User: The target is a NUDIX hydrolase from Actinomycetes: MVNVVRRNARAILIDGDDLVLIKRTKPGREPYWVTVGGGVDPEDPSVEDALRREVFEELGGNAVDPVQVYVLTEPKDDGIVVQHFFLCRLHGMDLSRRTGAEFGRPERGGYEVVRVPFTREGIRGIDLMPPELADYLAANAEGLLSLFNTRVTRS

The starting design is a 94-residue minibinder: SINLYQALEQFNASFQFREILRLNLKEAEEVLREKRSQLEDYRRQVEELKKEAEAAGDPAALEELEYAKEQLDGIEDFLDLFADYIKELRRERQ

Modelled complex:
């Protein structure tokens, strides 16, 4: 087995027809956008549970109906980083409830929760990182949203 | 020689969701059947690798194979979304 040096859970987080992202701004750099998410901890029972924890920590909200739709591997040191991407809905958001220790520290640059239209044009209009995710979502946003929106309450 | 994660990444990437919107009912049903068959092939591969890792006493490999199983379960959930879309196509044709 190859050496996995880091594993991340990332949310393709949908609110209505918008993709919810974090806009990063740092002095001397162009702004860039990243998905909500972060590292899978040893205490997480699964990657999906890590996803829910990260959405709560960063947004004070809940990731609902997660479906893993994309996986990206990247070389790092003598192994790989594995990034798991879940299509999910955002239920609630309360930035006063978020628990991450990093929030409110201006020395780390700006962290802004933003919404962009979940379309090719919305995605291409920003610098979404990593570039492989941007390419995947630009090609697939409308199809993913169409499939996700046909998911009805069934029992 | 192909890494399991690279194979699963390629399988995820093989979903052409833009093309899904263009499929008629017969084509969509065929794609769903093909992807379900590919998923079952991957499930068999993961189970064979788990047996090998158990026999070798390799807990790191077993942990990674549990993540692979979780990913395959996620792909199955996604194929269920596609099945729901096909049900909508069928209603529109009636």
């Amino acid at each position: 087995m190859v050496n996995v040096v880091r594993r991340n859970a990332r949310a393709i987080l949908i609110d209505g027809d918008d993709l919810v992202l974090i806009k990063r701004t740092k002095p001397g750099r162009e702004p860039y956008w990243v998905t909500v998410g972060g590292g899978v901890d040893p205490e997480d029972p699964s990657v999906e549970d890590a996803l829910r924890r990260e959405v709560f920590e960063e947004l004070g909200g809940n990731a609902v109906d997660p479906v893993q739709v994309y996986v990206l591997t990247e070389p790092k040191d003598d192994g790989i980083v594995v990034q798991h991407f879940f299509l999910c809905r955002l239920h609630g958001m309360d930035l006063s409830r978020r628990t991450g220790a990093e929030f409110g520290r201006p020395e780390r640059g700006g962290y802004e929760v933003v919404r962009v239209p979940f379309t090719r044009e919305g995605i291409r209009g920003i610098d979404l990182m990593p570039p492989e995710l941007a390419d995947y979502l630009a090609a697939n946003a409308e199809g993913l949203l169409s499939l996700f929106n046909t998911r009805v309450t069934r029992s | 020689s192909i890494n399991l994660y690279q194979a699963l990444e390629q399988f995820n990437a093989s979903f052409q969701f833009r093309e899904i919107l263009r499929l008629n009912l017969k084509e969509a049903e065929e794609v769903l059947r093909e992807k379900r068959s590919q998923l079952e092939d991957y499930r068999r591969q993961v189970e064979e690798l788990k047996k090998e890792a158990e026999a070798a006493g390799d807990p790191a490999a077993l942990e990674e194979l549990e993540y692979a199983k979780e990913q395959l379960d996620g792909i199955e959930d996604f194929l269920d979304l596609f099945a729901d879309y096909i049900k909508e196509l069928r209603r529109e044709r009636q």

How does it sit?

Reply: Binder helix 1 lies against the target's strand residues Val69 to Thr73, and helix 2 meets the target helix bearing Asn140 to Leu147. Binder helix 4 stretches from the target's Arg7 and Val47, across those strand residues, to Arg151 and Arg154. All structures and binding effects here are computed estimates, untested by experiment.

User: Does a variant with I75F and F78Y bind more tightly or more loosely?

Reply: More tightly, by prediction, so it becomes the working design. On helix 4, Ile75 only grazes the target's Gln68, whereas Phe75 rests against Gln68 and Val71. Tyr78 keeps most of the old ring's hydrophobic contacts, loses target Leu147 and adds a hydrogen bond to target Tyr136. Either replacement could be responsible.

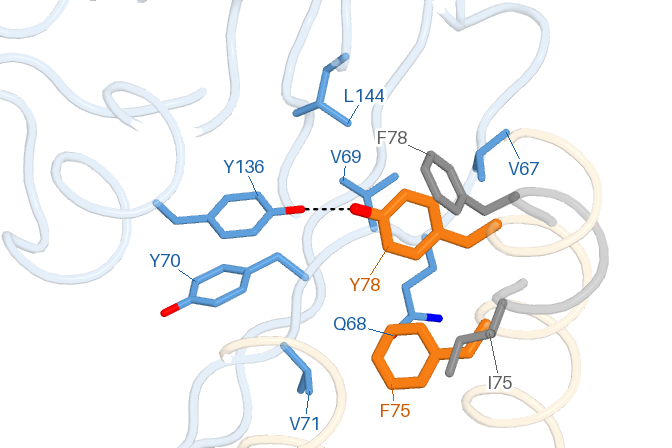
I75F and F78Y near target Gln68, Val71 and Tyr136, with old side chains gray, new ones orange and target residues blue. Dashes in these pictures mark polar contacts in a single prediction; the text follows the consensus of the predictions, so the two can differ.

User: How is binding affected by N12Y?

Reply: Negatively, in the model. Asn12 on helix 1 hydrogen-bonds to the backbone of target Val69. Tyrosine trades that for a bond to Gln68 and spreads over the target from Gln68 to Val71. Despite the added contact, the ring may be too bulky this close to the strand.

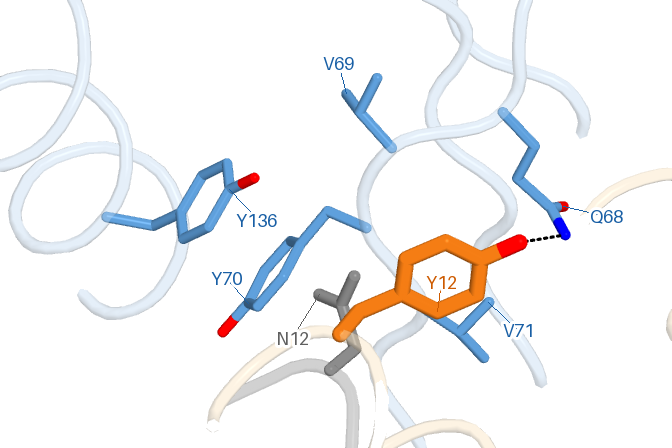
N12Y beside target Gln68, Val69, Tyr70 and Val71.

User: Is complex formation favoured or disfavoured by Y5S with F17Y?

Reply: Disfavoured, the prediction says. Ser5 gives up the tyrosine's contact with target Val2 and its hydrogen bond to Arg7. On helix 2, Phe17 lies against the target's Gly143, Leu144 and Leu147, but Tyr17 merely brushes Asn140. A hydroxyl may suit that nonpolar patch poorly, though both positions lose contact.

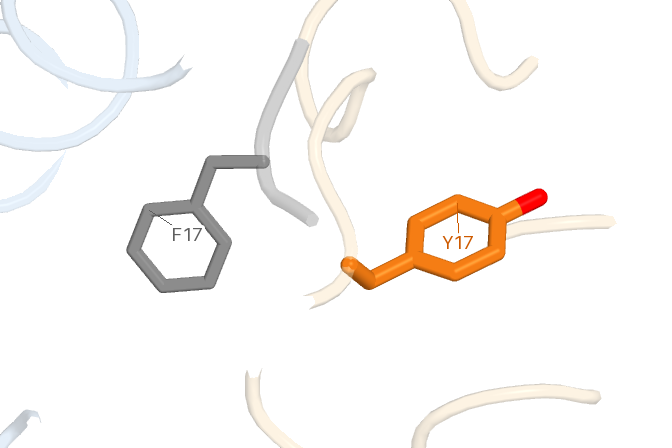
F17Y, with the old binder laid onto the new pose and no target residue near enough to draw.

User: In which direction do Y67F and D84Y push binding?

Reply: Downward, as computed. Phe67 keeps the tyrosine's contacts with target Arg7 and Val47. Asp84 hardly reaches the target, while Tyr84 meets its Thr150, Arg151 and Arg154. Those gains don't explain the decline, although binder Asn12 does lose its bond to the target's backbone.

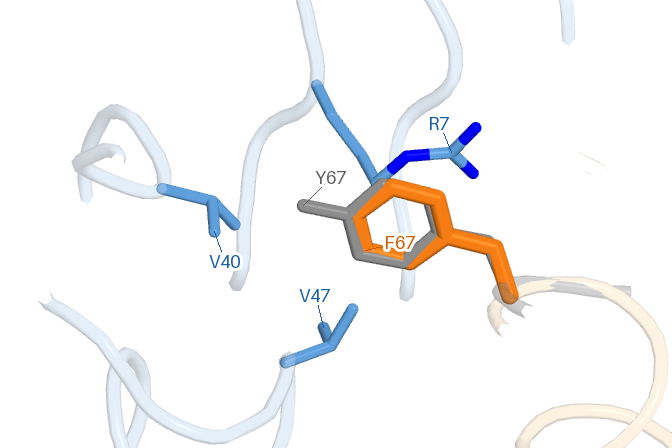
Y67F with target Arg7, Val40 and Val47.

User: How should a variant with L8F and E64R rank against the working design?

Reply: Far below it in predicted binding, and the model cannot place it reliably. Glu64 on helix 4 forms a salt bridge with target Arg7, so arginine there would plausibly turn attraction into repulsion. Leu8 only skims target Val71, and a phenylalanine might crowd it. Neither explanation can be checked without a dependable pose.

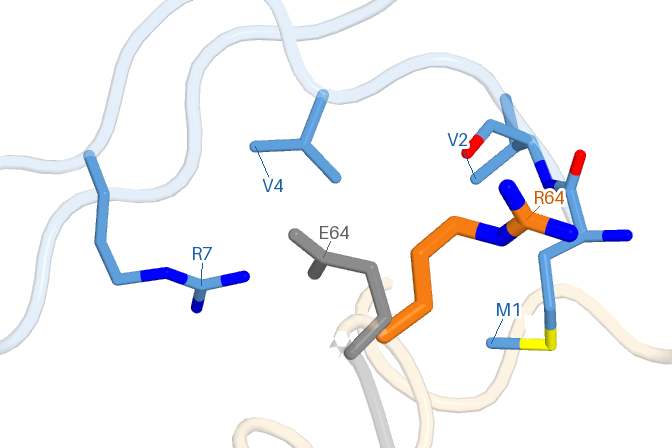
E64R near target Val4 and Arg7, with the variant laid onto the earlier design's pose.

User: Where does a variant with D84N and R91M stand?

Reply: About level in predicted binding, so the working design stays. Asp84 has little contact to lose, and Met91 removes a positive charge near target Arg154. Neither new side chain holds a lasting contact, which suggests this end of helix 4 has some latitude.

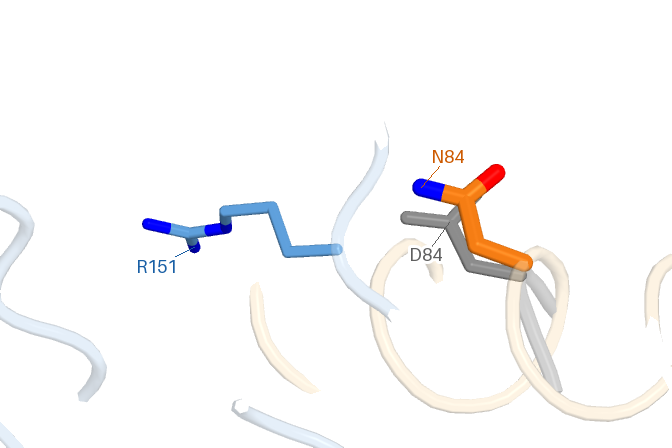
D84N near target Arg151.

User: Does L81N make binding tighter or looser?

Reply: Much looser, the model predicts. Leu81 on helix 4 nestles against the target's Leu147 and Arg151, and asparagine retains only Leu147. Binder Asn12 also loses its bond to the target's backbone. This lone replacement suggests that a polar amide is costly where leucine covers a largely nonpolar surface.

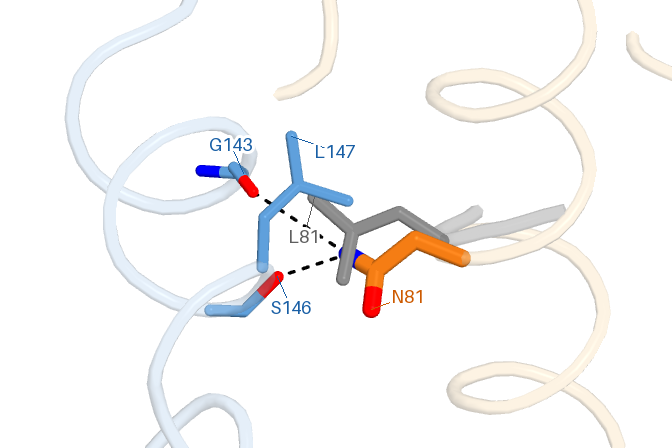
L81N near target Gly143, Ser146 and Leu147, with the old binder laid onto the new pose.

User: What do E70Y and L81I do to binding?

Reply: They are predicted to weaken it greatly. Glu70 on helix 4 hydrogen-bonds to the backbone of target Val47 and Glu48, at a helix start, where a carboxylate is typically welcome. Tyr70 touches target Val47 and Phe86 but makes neither bond. Ile81 keeps leucine's contacts and adds target Val67, so losing the glutamate is the likelier cause, though it isn't isolated.

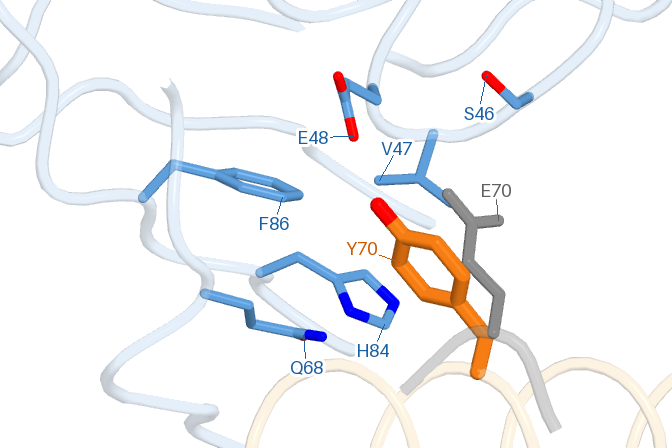
E70Y among target Ser46, Val47, Glu48 and Phe86.

User: Does N12S favour or disfavour the complex?

Reply: It favours it in the model, and this becomes the working design. Ser12 still touches target Tyr70, but its hydrogen bond goes to the backbone of Val71 instead of Val69. Binder Gln71 also gains bonds to the target's Gln68 and His84. Given the tyrosine result, a small polar side chain seems to let helix 1 settle best against the strand.

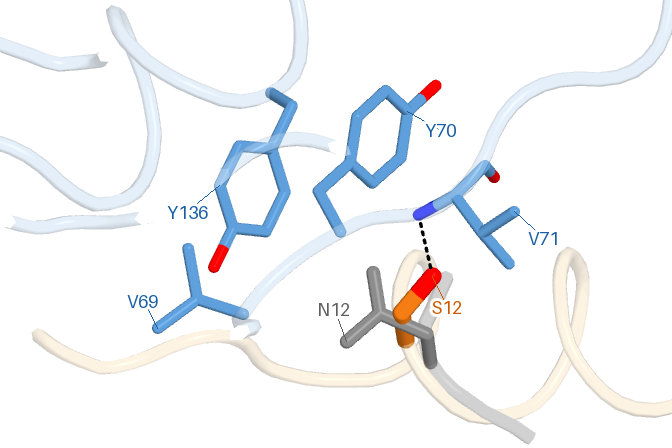
N12S beside target Val69, Tyr70 and Val71.

User: Which way do F15Y and D84L move binding?

Reply: Down, by prediction. In the current working design, Asp84 forms a salt bridge with target Arg151 and contacts Arg154, while Leu84 scarcely reaches Thr150. In the binder's loop, the backbone of Phe15 bonds to target Asn140, and Tyr15 has no stable contact. Either loss could contribute.

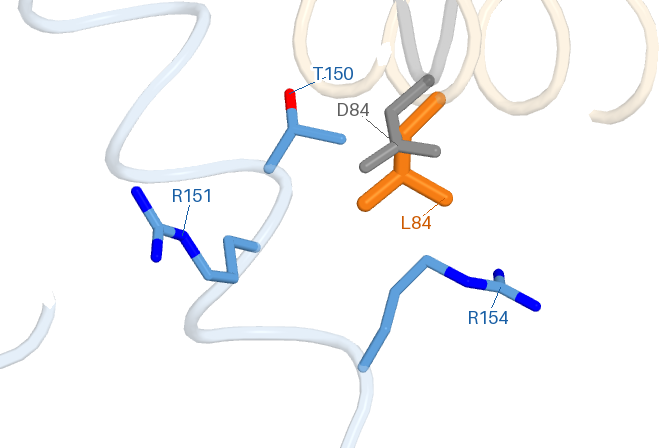
D84L near target Thr150, Arg151 and Arg154.

User: How does a variant with E70L and L81W rank?

Reply: Below the working design in computed binding. Trp81 reaches more of the target, adding Leu87, Leu147 and Phe148 to Val67 and Arg151. Leu70, however, cannot make glutamate's hydrogen bonds to the target backbone. That again points toward Glu70, though the tryptophan's own effect remains unknown.

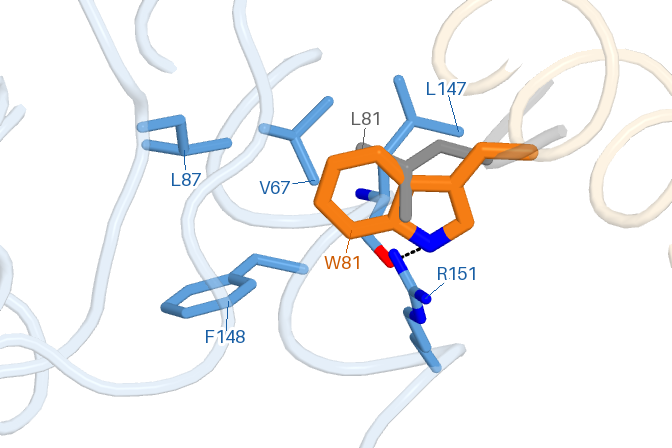
L81W among target Val67, Leu87, Leu147, Phe148 and Arg151.

User: Where do Q71H and G74L leave the design?

Reply: Far behind in predicted binding. His71 touches the target's Val71 and His84 but loses glutamine's hydrogen bonds to Gln68 and His84. Leu74 puts a side chain against target Glu48, Gln68 and Phe86, where glycine left room. Lost bonds, crowding at the middle of helix 4, or both could account for it.

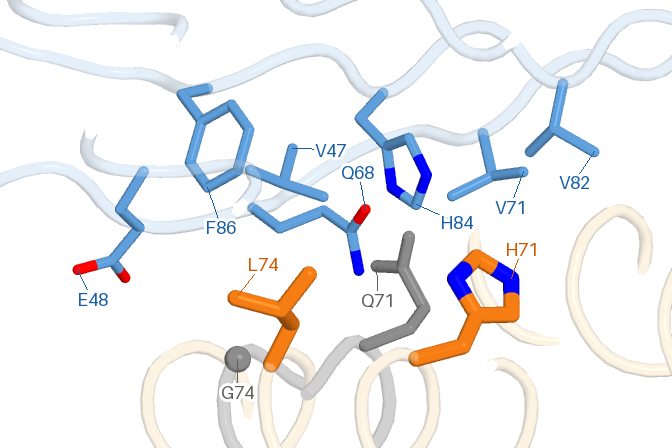
Q71H and G74L near target Glu48, Gln68, Val71, His84 and Phe86.

User: Is binding tighter or looser with F17M and L65I?

Reply: Neither; the prediction is about the same, and they aren't carried forward. Met17 reproduces phenylalanine's contacts with target Asn140, Gly143, Leu144 and Leu147, so a flexible nonpolar chain can apparently stand in for the ring. Ile65 loses leucine's contact with target Met1, with no evident net cost.

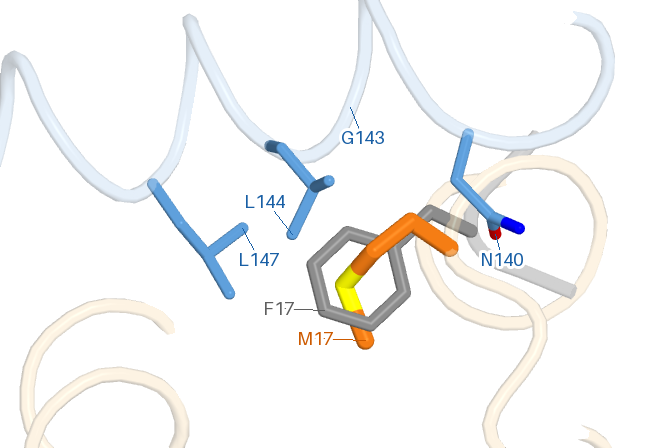
F17M against target Asn140, Gly143, Leu144 and Leu147.

User: How does binding respond to E9K and Y78I?

Reply: Negatively, as modelled. Glu9 on helix 1 hydrogen-bonds to target Thr73 and touches Val71 and Leu72, while Lys9 keeps only Leu72. Ile78 retains target Val69 but loses Leu144 and the bond to Tyr136. Binder Ser12 also loses its bond to the strand, so the cause is hard to assign.

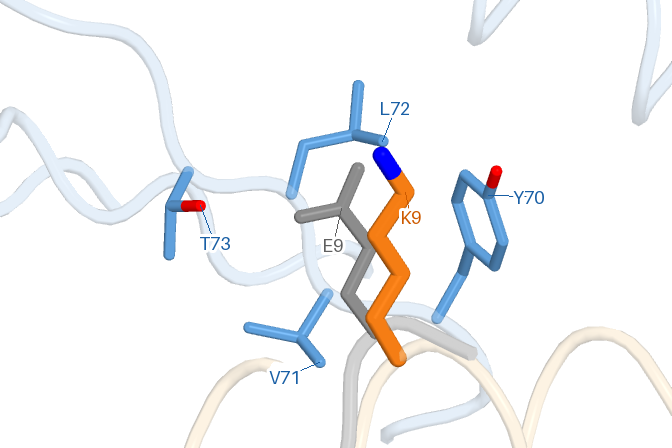
E9K beside target Val71, Leu72 and Thr73.

User: Is complex formation favoured by E9G with D84A?

Reply: It is essentially unaffected in the prediction, so the working design stands. Gly9 gives up the bonds to target Thr73, and Ala84 the salt bridge to target Arg151. Both acids therefore look dispensable. The earlier declines with Lys9 and Leu84 probably owe more to those particular side chains or their accompanying replacements.

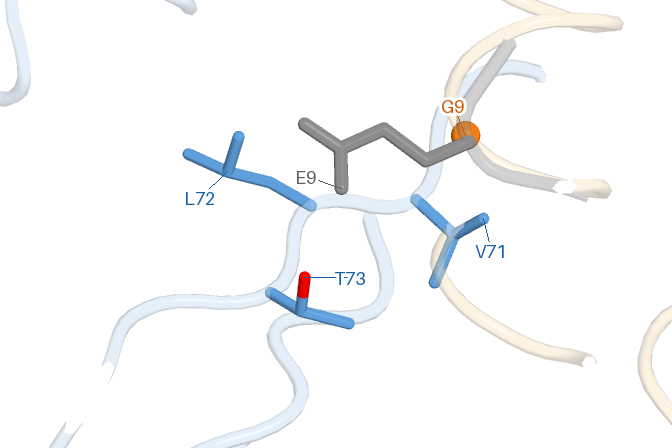
E9G beside target Val71, Leu72 and Thr73.

User: In which direction do Y5F and Y78V push binding?

Reply: Upward, by prediction, making this the working design. Phe5 loses the hydroxyl's bond to target Arg7 and instead lies against Arg7, Val82 and His84, while binder Asn3 and Gln6 gain contacts nearby. Val78 keeps only target Val69, losing Leu144 and Tyr136. Better seating of helix 1 may explain the gain, but neither replacement appears alone.

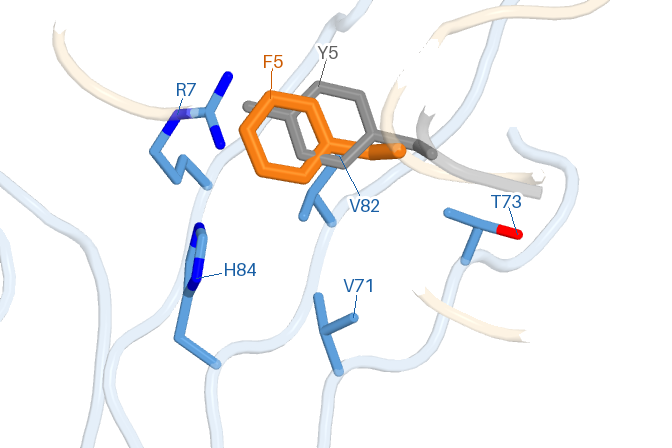
Y5F among target Arg7, Thr73, Val82 and His84.

User: Which design is best overall, and what does this target want?

Reply: That variant is best, with a confidently modelled interface and far better predicted binding than the start. It carries Y5F, N12S, I75F and F78V: SINLFQALEQFSASFQFREILRLNLKEAEEVLREKRSQLEDYRRQVEELKKEAEAAGDPAALEELEYAKEQLDGFEDVLDLFADYIKELRRERQ

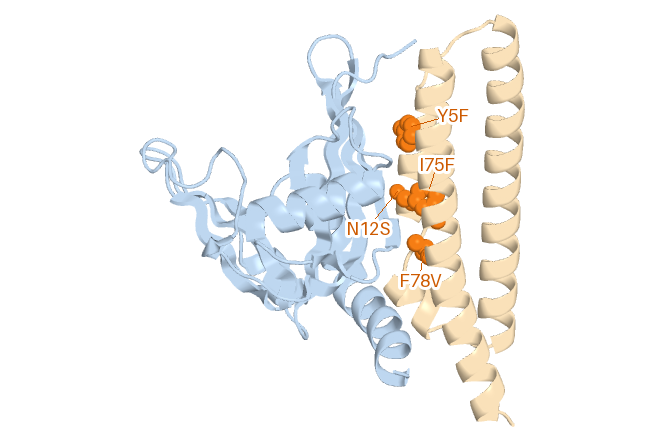
The whole final complex, with the target pale blue, the binder pale orange and side chains that differ from the start as orange spheres.

The predictions most directly favour a small hydrogen-bonding serine at binder position 12, against the target's strand, and a nonpolar leucine at 81, beside target Val67 and Arg151. Paired replacements suggest keeping binder Glu64 opposite target Arg7, Glu70 at the backbone of target Val47 and Glu48, and Gln71 bonded to target Gln68 and His84. They also favour phenylalanine at binder position 5, and phenylalanine or methionine at 17 against target Leu144 and Leu147. Binder position 78 needs no ring, and the acids at 9 and 84 seem optional.

Avoid bulk at binder position 12 and a polar amide at 81 and, more tentatively, a large side chain at 74 or a positive charge at 64. Extra contact alone is a poor guide, since several variants that gain it while losing hydrogen bonds are predicted to bind worse.